Interviewer: The target is a HicB-like antitoxin of toxin-antitoxin system domain-containing protein, with this sequence: MHLRELLAIPYLLEAEAVEREPGEWLIRLTYPELQGCAAEGAVVEHALRDLERRRIDIIVGLVEQGRLPPIPRQPLATSDPVWTVRDLGLSERVTARLTTSNP

The starting binder is a nanobody, numbered sequentially along its chain: QVQLVESGGGMVQPGGSLRLSCAASGFDFHLYFMSWVRRAPGKGPEWVSTIDGYNGSTSYADSVKGRFTISRDNAKNTLYLQMNSLKPEDTALYYCATEIFRYGGSERHWGQGTQVTVSS

Co-folded model of the target and the binder:
Amino acid sequence: MHLRELLAIPYLLEAEAVEREPGEWLIRLTYPELQGCAAEGAVVEHALRDLERRRIDIIVGLVEQGRLPPIPRQPLATSDPVWTVRDLGLSERVTARLTTSNP
Amino acid sequence: QVQLVESGGGMVQPGGSLRLSCAASGFDFHLYFMSWVRRAPGKGPEWVSTIDGYNGSTSYADSVKGRFTISRDNAKNTLYLQMNSLKPEDTALYYCATEIFRYGGSERHWGQGTQVTVSS
């Protein structure tokens, strides 16, 4: 299975509102099916982008170790992870692995 | 089995410093947010600081900003809290805590705590 397909695996998103100080709320986003994949923030859009950065880096890290991420459902067929990786500002290391994969 | 063991507490005078440690085991430490939470006598828990294991981002309660520094050593599975310019208001039992995310929710874990007492 190619990296492009692994980055297209749909994980279940869970969200929780967290109050750390009175009147100060954070949103916590997690992919419970992908160990350690979580992000927090006061602005939901920023937390979503951070969650996606973390998801991509965790999956790439597993692949670099010769391991597969959990696959609870089939990868989505219409995904372009190269554009997403660049939009999120992820490293050249991640981008290079996507551009060298044969479709 | 998740275990968190705090240490490094003690008695100090106002303006003093302490460094707390938390030894973690039973989970992939580097993957998780770690937090310090404190409980002053007769009060509920108060969040102090959080550090992200993934990117090292830190956050602090307003009452401790500029005085406390959270850090971690992933090779030693150890969380730290450097506390400078301590005040009597910082007197509390300090816990290290984490949430381990599971399908349908999370599991919260904390240690026994370490006592910090700031008095003249």

Designer: All structures and outcomes here come from computation, not from laboratory measurement.

Interviewer: The first step is E99Y. In the binder's CDR3, Glu99 forms a salt bridge with target Arg28 but sits near the like-charged target Glu16. What does tyrosine do?

Designer: The edit is computed to be unfavorable, and the variant has no reliable placement on the target. Losing the salt bridge probably costs more than relieving the repulsion gains.

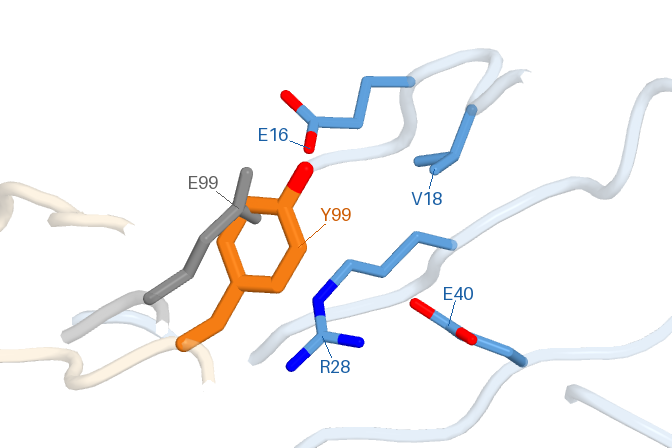
E99Y beside target Glu16, Val18, Arg28 and Glu40, with the old side chain gray, the new one orange and target residues blue. Here and below, any dashes link polar atoms that lie close in one sampled model; the description keeps to bonds found in a majority of the models.

Interviewer: What about F33R? Phe33, in CDR1, rests against target Ala38, Ala39 and Glu40.

Designer: That is computed to be unfavorable, leaving the binding mode uncertain. Arginine could in principle pair with target Glu40, but it likely covers the two alanines less well than a flat, nonpolar ring.

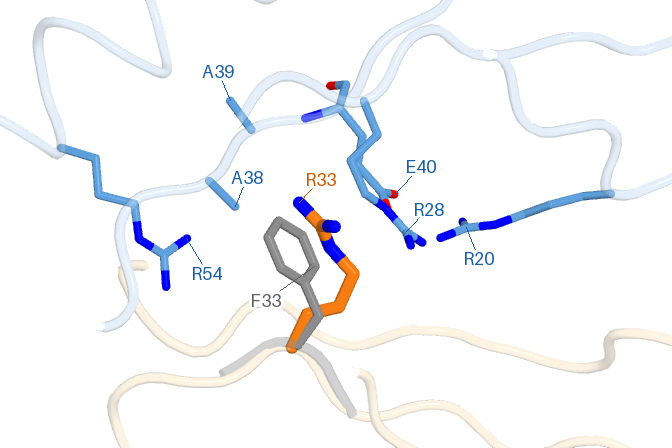
F33R overlaid on the parent pose, near target Ala38, Ala39 and Glu40.

Interviewer: In CDR3, Phe101 lies against target Thr30 and Ala38. How does F101S fare?

Designer: Serine is computed to be unfavorable, and no dependable complex emerges. It is probably too small to cover the strand surface under the ring.

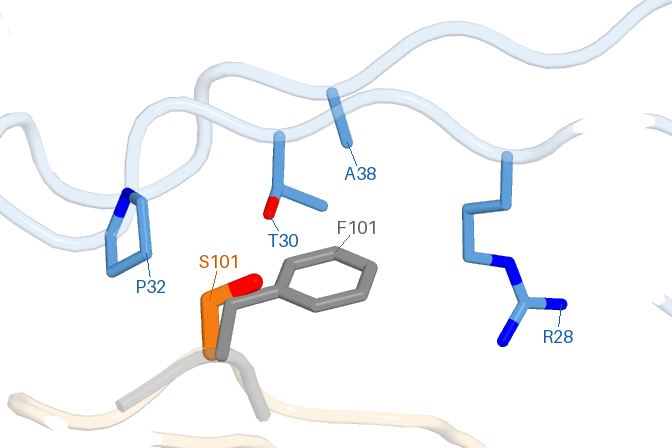
F101S overlaid on the parent pose, with target Arg28, Thr30, Pro32 and Ala38.

Interviewer: R108E changes a CDR3 arginine that forms a salt bridge with target Glu16. What follows?

Designer: The reversal is computed to be unfavorable. The new contacts are unclear, but an attraction to target Glu16 plausibly becomes a repulsion.

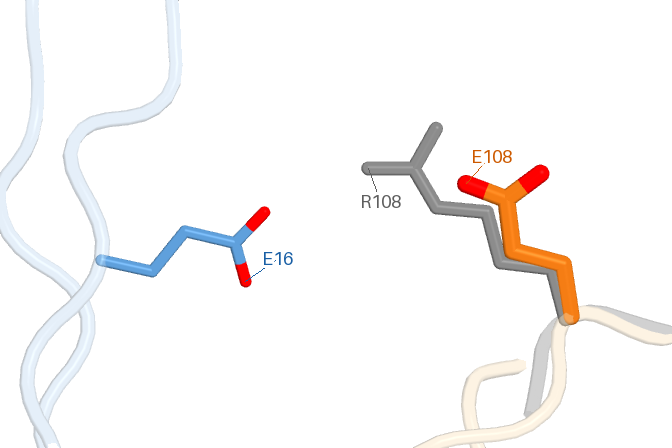
R108E overlaid on the parent pose, beside target Glu16.

Interviewer: Next is D28S/G104N. Binder Asp28 hydrogen-bonds to target Gln35, and the backbone of binder Gly104 to target Glu14.

Designer: Together they are computed to be unfavorable, so the starting design remains the parent sequence. With no trustworthy pose, the cause is open: serine may lose the first bond, or asparagine may distort the backbone that makes the second.

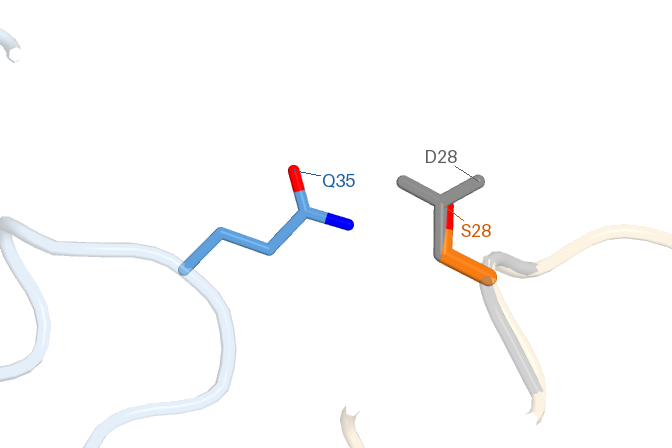
D28S overlaid on the parent pose, beside target Gln35.

Interviewer: And Y103I? Tyr103, in CDR3, leans on target Glu33.

Designer: This edit is computed to be strongly favorable and enters the parent sequence. Ile103 keeps that contact and also reaches target Leu12. Elsewhere, binder Trp47 meets target Glu21, while binder Thr50 loses its hydrogen bond to target Arg20. Nonpolar contact with the leucine may help, though it need not explain the whole gain.

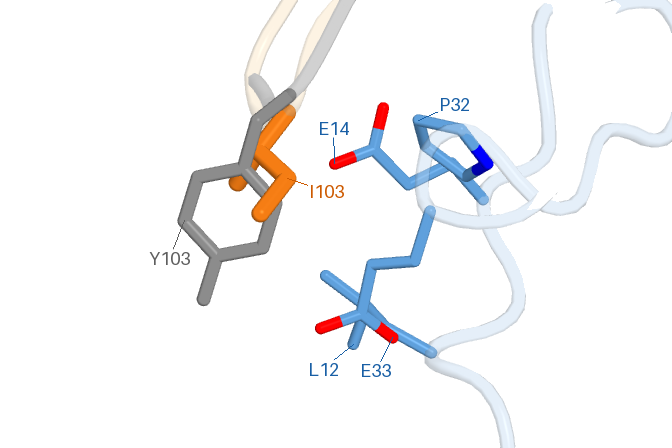
Y103I among target Leu12, Glu14, Pro32 and Glu33.

Interviewer: E99D returns to binder Glu99, which pairs with target Arg28 and lies close to target Glu16. What does a shorter acid do?

Designer: It is computed to be favorable and is carried forward. Asp99 keeps the salt bridge, nestles against Arg28 and is no longer close to Glu16. Binder Ser106 now hydrogen-bonds to that glutamate, and binder Phe101 reaches target Gly36. Unlike tyrosine, aspartate seems to ease the repulsion while preserving the attraction.

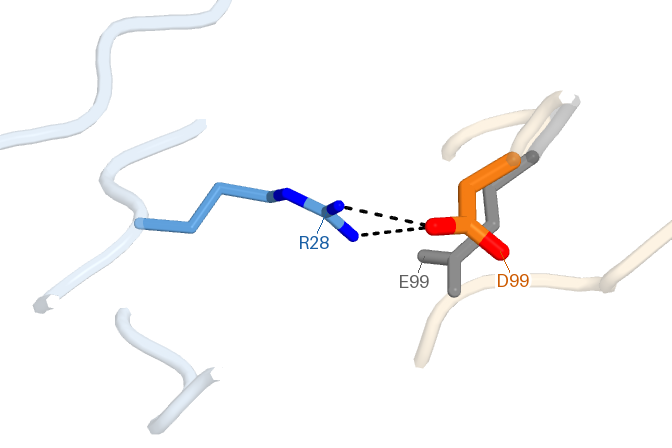
E99D beside target Arg28.

Interviewer: Binder Asp52, in CDR2, forms a salt bridge with target Arg54, as binder Asp99 does with target Arg28. What happens with D52S/D99A?

Designer: The pair is computed to be strongly unfavorable, with no convincing docked arrangement. Removing both acids that face the target's arginines is the likely cause, although their shares cannot be separated.

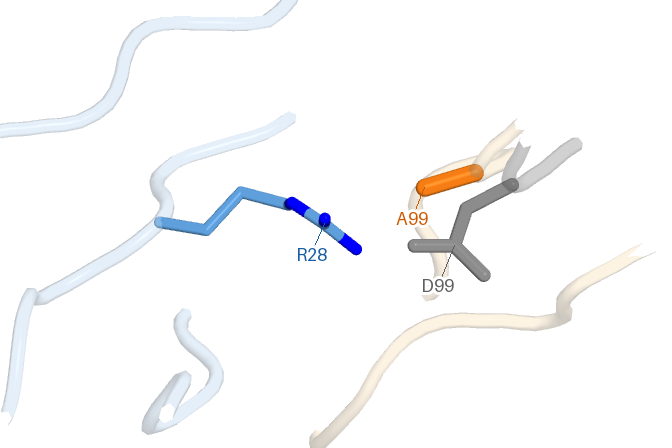
D99A overlaid on the parent pose, beside target Arg28.

Interviewer: Now F101Y/I103P. Binder Phe101 touches target Arg28, Thr30, Pro32, Gly36 and Ala38, while binder Ile103 touches target Leu12 and Glu33.

Designer: This step is computed to be favorable, and both edits join the parent sequence. Tyr101 trades target Pro32 for Cys37, and Pro103 takes over Pro32 in place of the isoleucine's contacts. Binder Phe33 loses target Ala38. The two new residues may divide this surface more comfortably, with proline stiffening the loop, but neither can be credited alone.

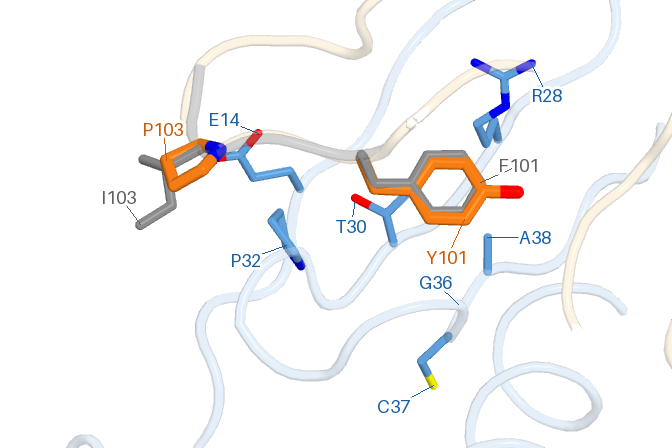
F101Y/I103P with target Arg28, Thr30, Pro32, Gly36, Cys37 and Ala38.

Interviewer: In CDR2, Thr50 sits against target Arg20 and Asn55 only grazes target Arg54. How does T50D/N55Y compare?

Designer: It is computed to be strongly unfavorable, and the nanobody cannot be placed with confidence, so no contacts explain the result. An acid near an arginine looks attractive, but the charge or the bulky ring may fit poorly here.

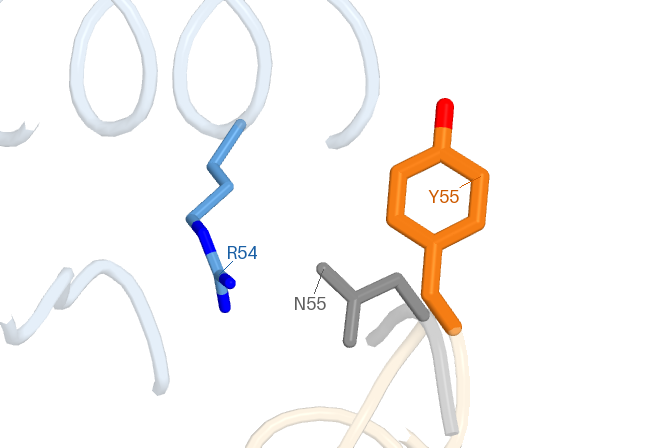
N55Y overlaid on the parent pose, beside target Arg54.

Interviewer: What about L31N/T50R? Binder Leu31 contacts target Gly36 and Ile58, and binder Thr50 contacts target Arg20.

Designer: The combination is computed to be unfavorable. Asn31 keeps the same neighbors. Arg50 forms a salt bridge with target Glu40 but approaches the positive target Arg28, and binder Trp47 loses target Arg20. Repulsion, or a polar amide against isoleucine, could outweigh the new bridge.

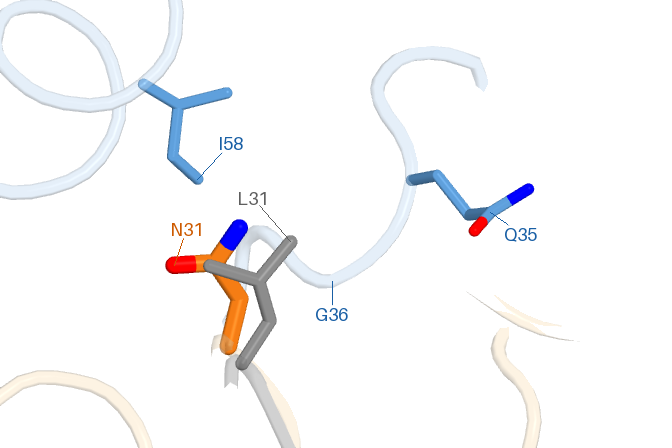
L31N near target Gln35, Gly36 and Ile58.

Interviewer: P103Y puts tyrosine back where binder Pro103 rests on target Pro32. What is the effect?

Designer: It is computed to be about neutral, so proline stays. Tyr103 touches target Leu12, Glu14, Pro32 and Glu33, hydrogen-bonding to Glu33 and the Leu12 backbone. However, binder Gly104 loses its bond to target Glu14, which may offset those gains. Since replacing tyrosine helped greatly before, this position's preference seems to depend on the rest of the loop.

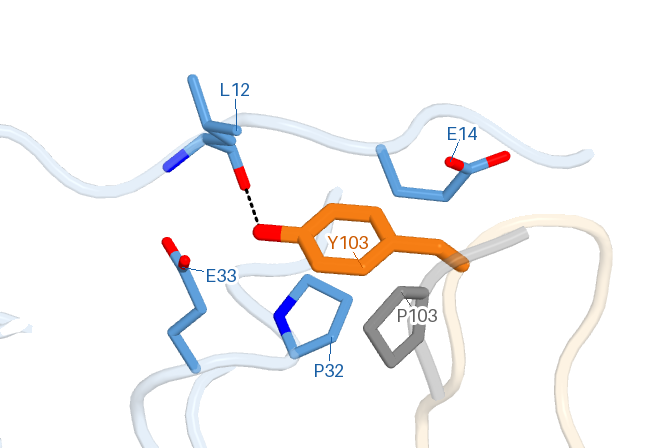
P103Y among target Leu12, Glu14, Pro32 and Glu33.

Interviewer: And P103H, replacing the same proline against target Pro32?

Designer: Histidine is computed to make little difference, and the parent sequence is unchanged. It contacts target Leu12, Pro32 and Glu33 and hydrogen-bonds to target Glu14. These additions may only balance the loss of proline's rigidity and the cost of taking polar groups out of water.

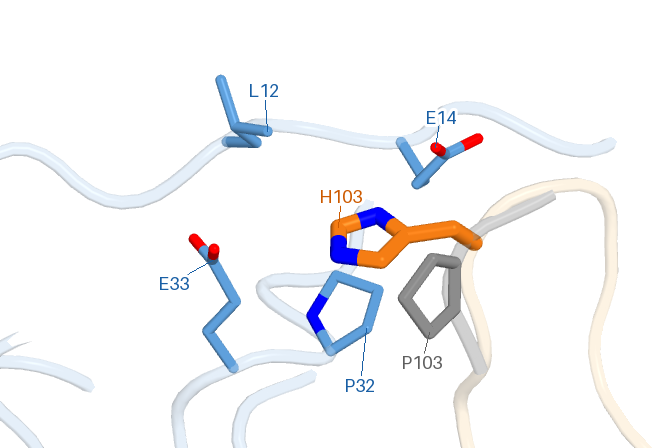
P103H among target Leu12, Glu14, Pro32 and Glu33.

Interviewer: Consider D52E/I100L. Binder Asp52 pairs with target Arg54 near the like-charged target Asp50, and binder Ile100 has no consistent target contact.

Designer: These edits are computed to be strongly unfavorable, with no well-defined complex. Both are chemically conservative, but the longer acid may misalign the salt bridge, or leucine may alter how CDR3 is supported.

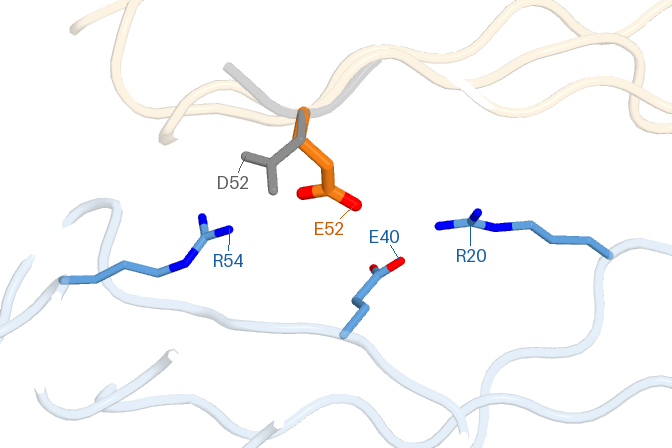
D52E overlaid on the parent pose, near target Arg20, Glu40 and Arg54.

Interviewer: Binder Gly104 hydrogen-bonds to target Glu14 through its backbone. What does G104K bring?

Designer: The change is computed to be unfavorable. Lysine finds no lasting partner, the bond to Glu14 disappears, and binder Ser106 loses its backbone bond to target Glu16. Some contacts appear elsewhere, but glycine probably allows a loop shape that presents the backbone to both glutamates.

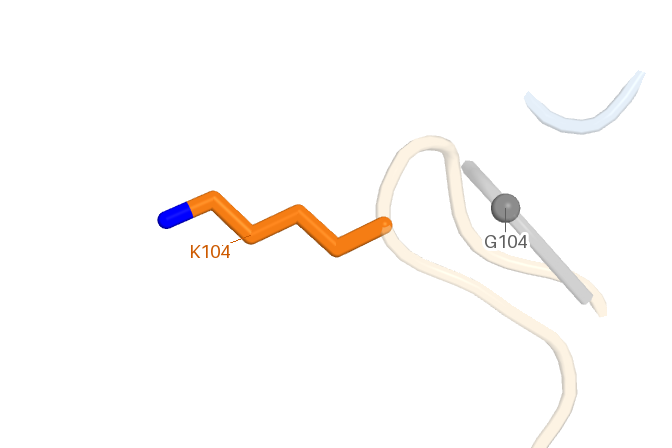
G104K with the old binder overlaid on the new pose and no target residue close enough to draw.

Interviewer: Next is Y101N/S106N. Binder Tyr101 covers target Arg28, Thr30 and Gly36 through Ala38, while binder Ser106 hydrogen-bonds to target Glu16 and Arg28.

Designer: That step is computed to be strongly unfavorable. Asn101 touches only target Pro32, which binder Pro103 no longer reaches, and Asn106 holds no persistent contact. Losing the ring's coverage along with the serine's hydrogen bonds likely undermines the CDR3 interface.

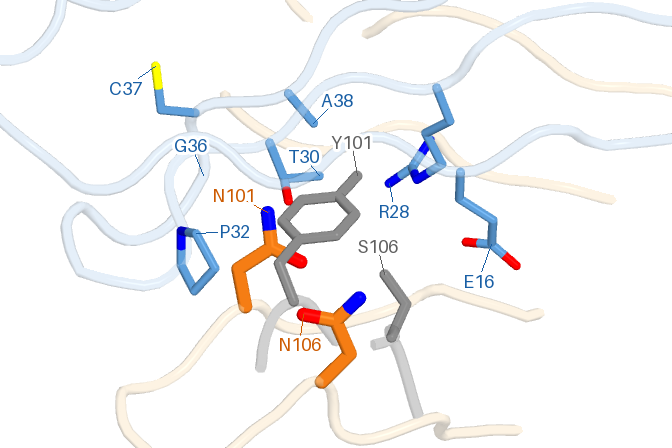
Y101N/S106N with target Glu16, Arg28, Thr30, Pro32 and Gly36 through Ala38.

Interviewer: How about L31H/I100S? Binder Leu31 lies against target Gly36 and Ile58, whereas binder Ile100 has no regular partner on the target.

Designer: The result is computed to be unfavorable. His31 keeps leucine's contacts and Ser100 gains none. Nearby contacts shift, with binder Tyr101 losing target Gly36 and binder Ser106 losing its backbone bond to target Glu16. Histidine may suit the nonpolar spot less well, or serine may reshape CDR3.

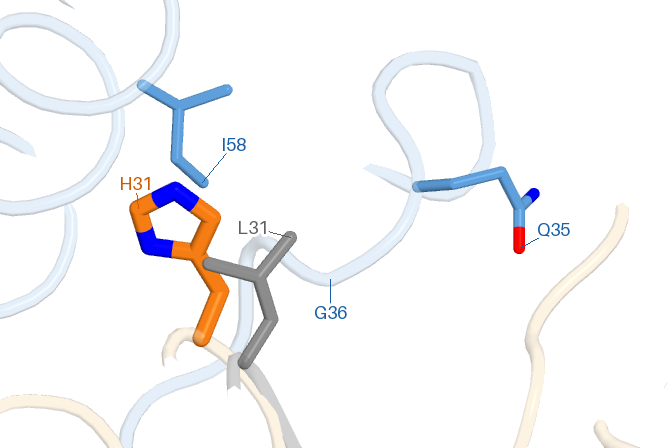
L31H near target Gln35, Gly36 and Ile58.

Interviewer: Which design ranks best overall?

Designer: The one carrying E99D/F101Y/Y103P, a combination computed to be strongly favorable relative to the start, with a confidently predicted interface. Its sequence is: QVQLVESGGGMVQPGGSLRLSCAASGFDFHLYFMSWVRRAPGKGPEWVSTIDGYNGSTSYADSVKGRFTISRDNAKNTLYLQMNSLKPEDTALYYCATDIYRPGGSERHWGQGTQVTVSS

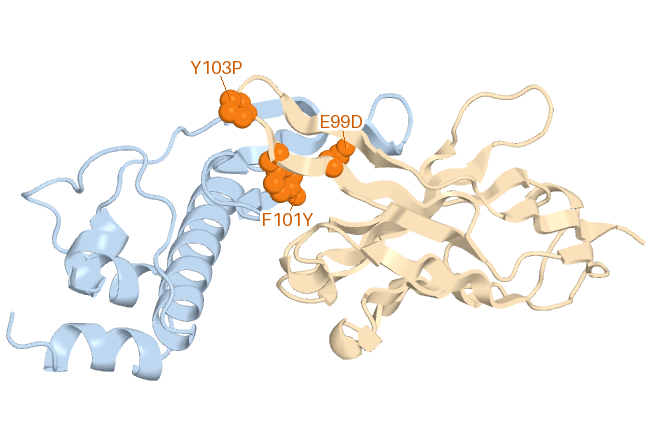
The whole final complex, with the target pale blue, the binder pale orange and side chains that differ from the start as orange spheres.

Interviewer: So what does this target want from a binder?

Designer: The predictions favor short acids facing its arginines: binder Asp99 at target Arg28 and, judging from paired edits only, binder Asp52 at target Arg54. They favor aromatic rings at binder positions 33 and 101, covering the strand surface around target Thr30 and Ala38 through Glu40. They also favor binder Gly104, and probably Ser106, for hydrogen bonds to target Glu14 and Glu16.

Binder position 103 is more permissive, accepting proline, tyrosine or histidine about equally once Asp99 and Tyr101 are present. In the model, binder Trp47 and Ser59 also engage target Arg20, and binder Tyr54 meets target Arg54 and Asp57, though no edit tests them.

The predictions argue against removing those acids, replacing the rings with small or charged side chains, and putting a large residue at binder position 104 or an acid at 108. Paired edits also suggest keeping binder Leu31, Thr50 and Ile100. An added contact or salt bridge is no assurance of better predicted binding, especially when the existing ones are disturbed.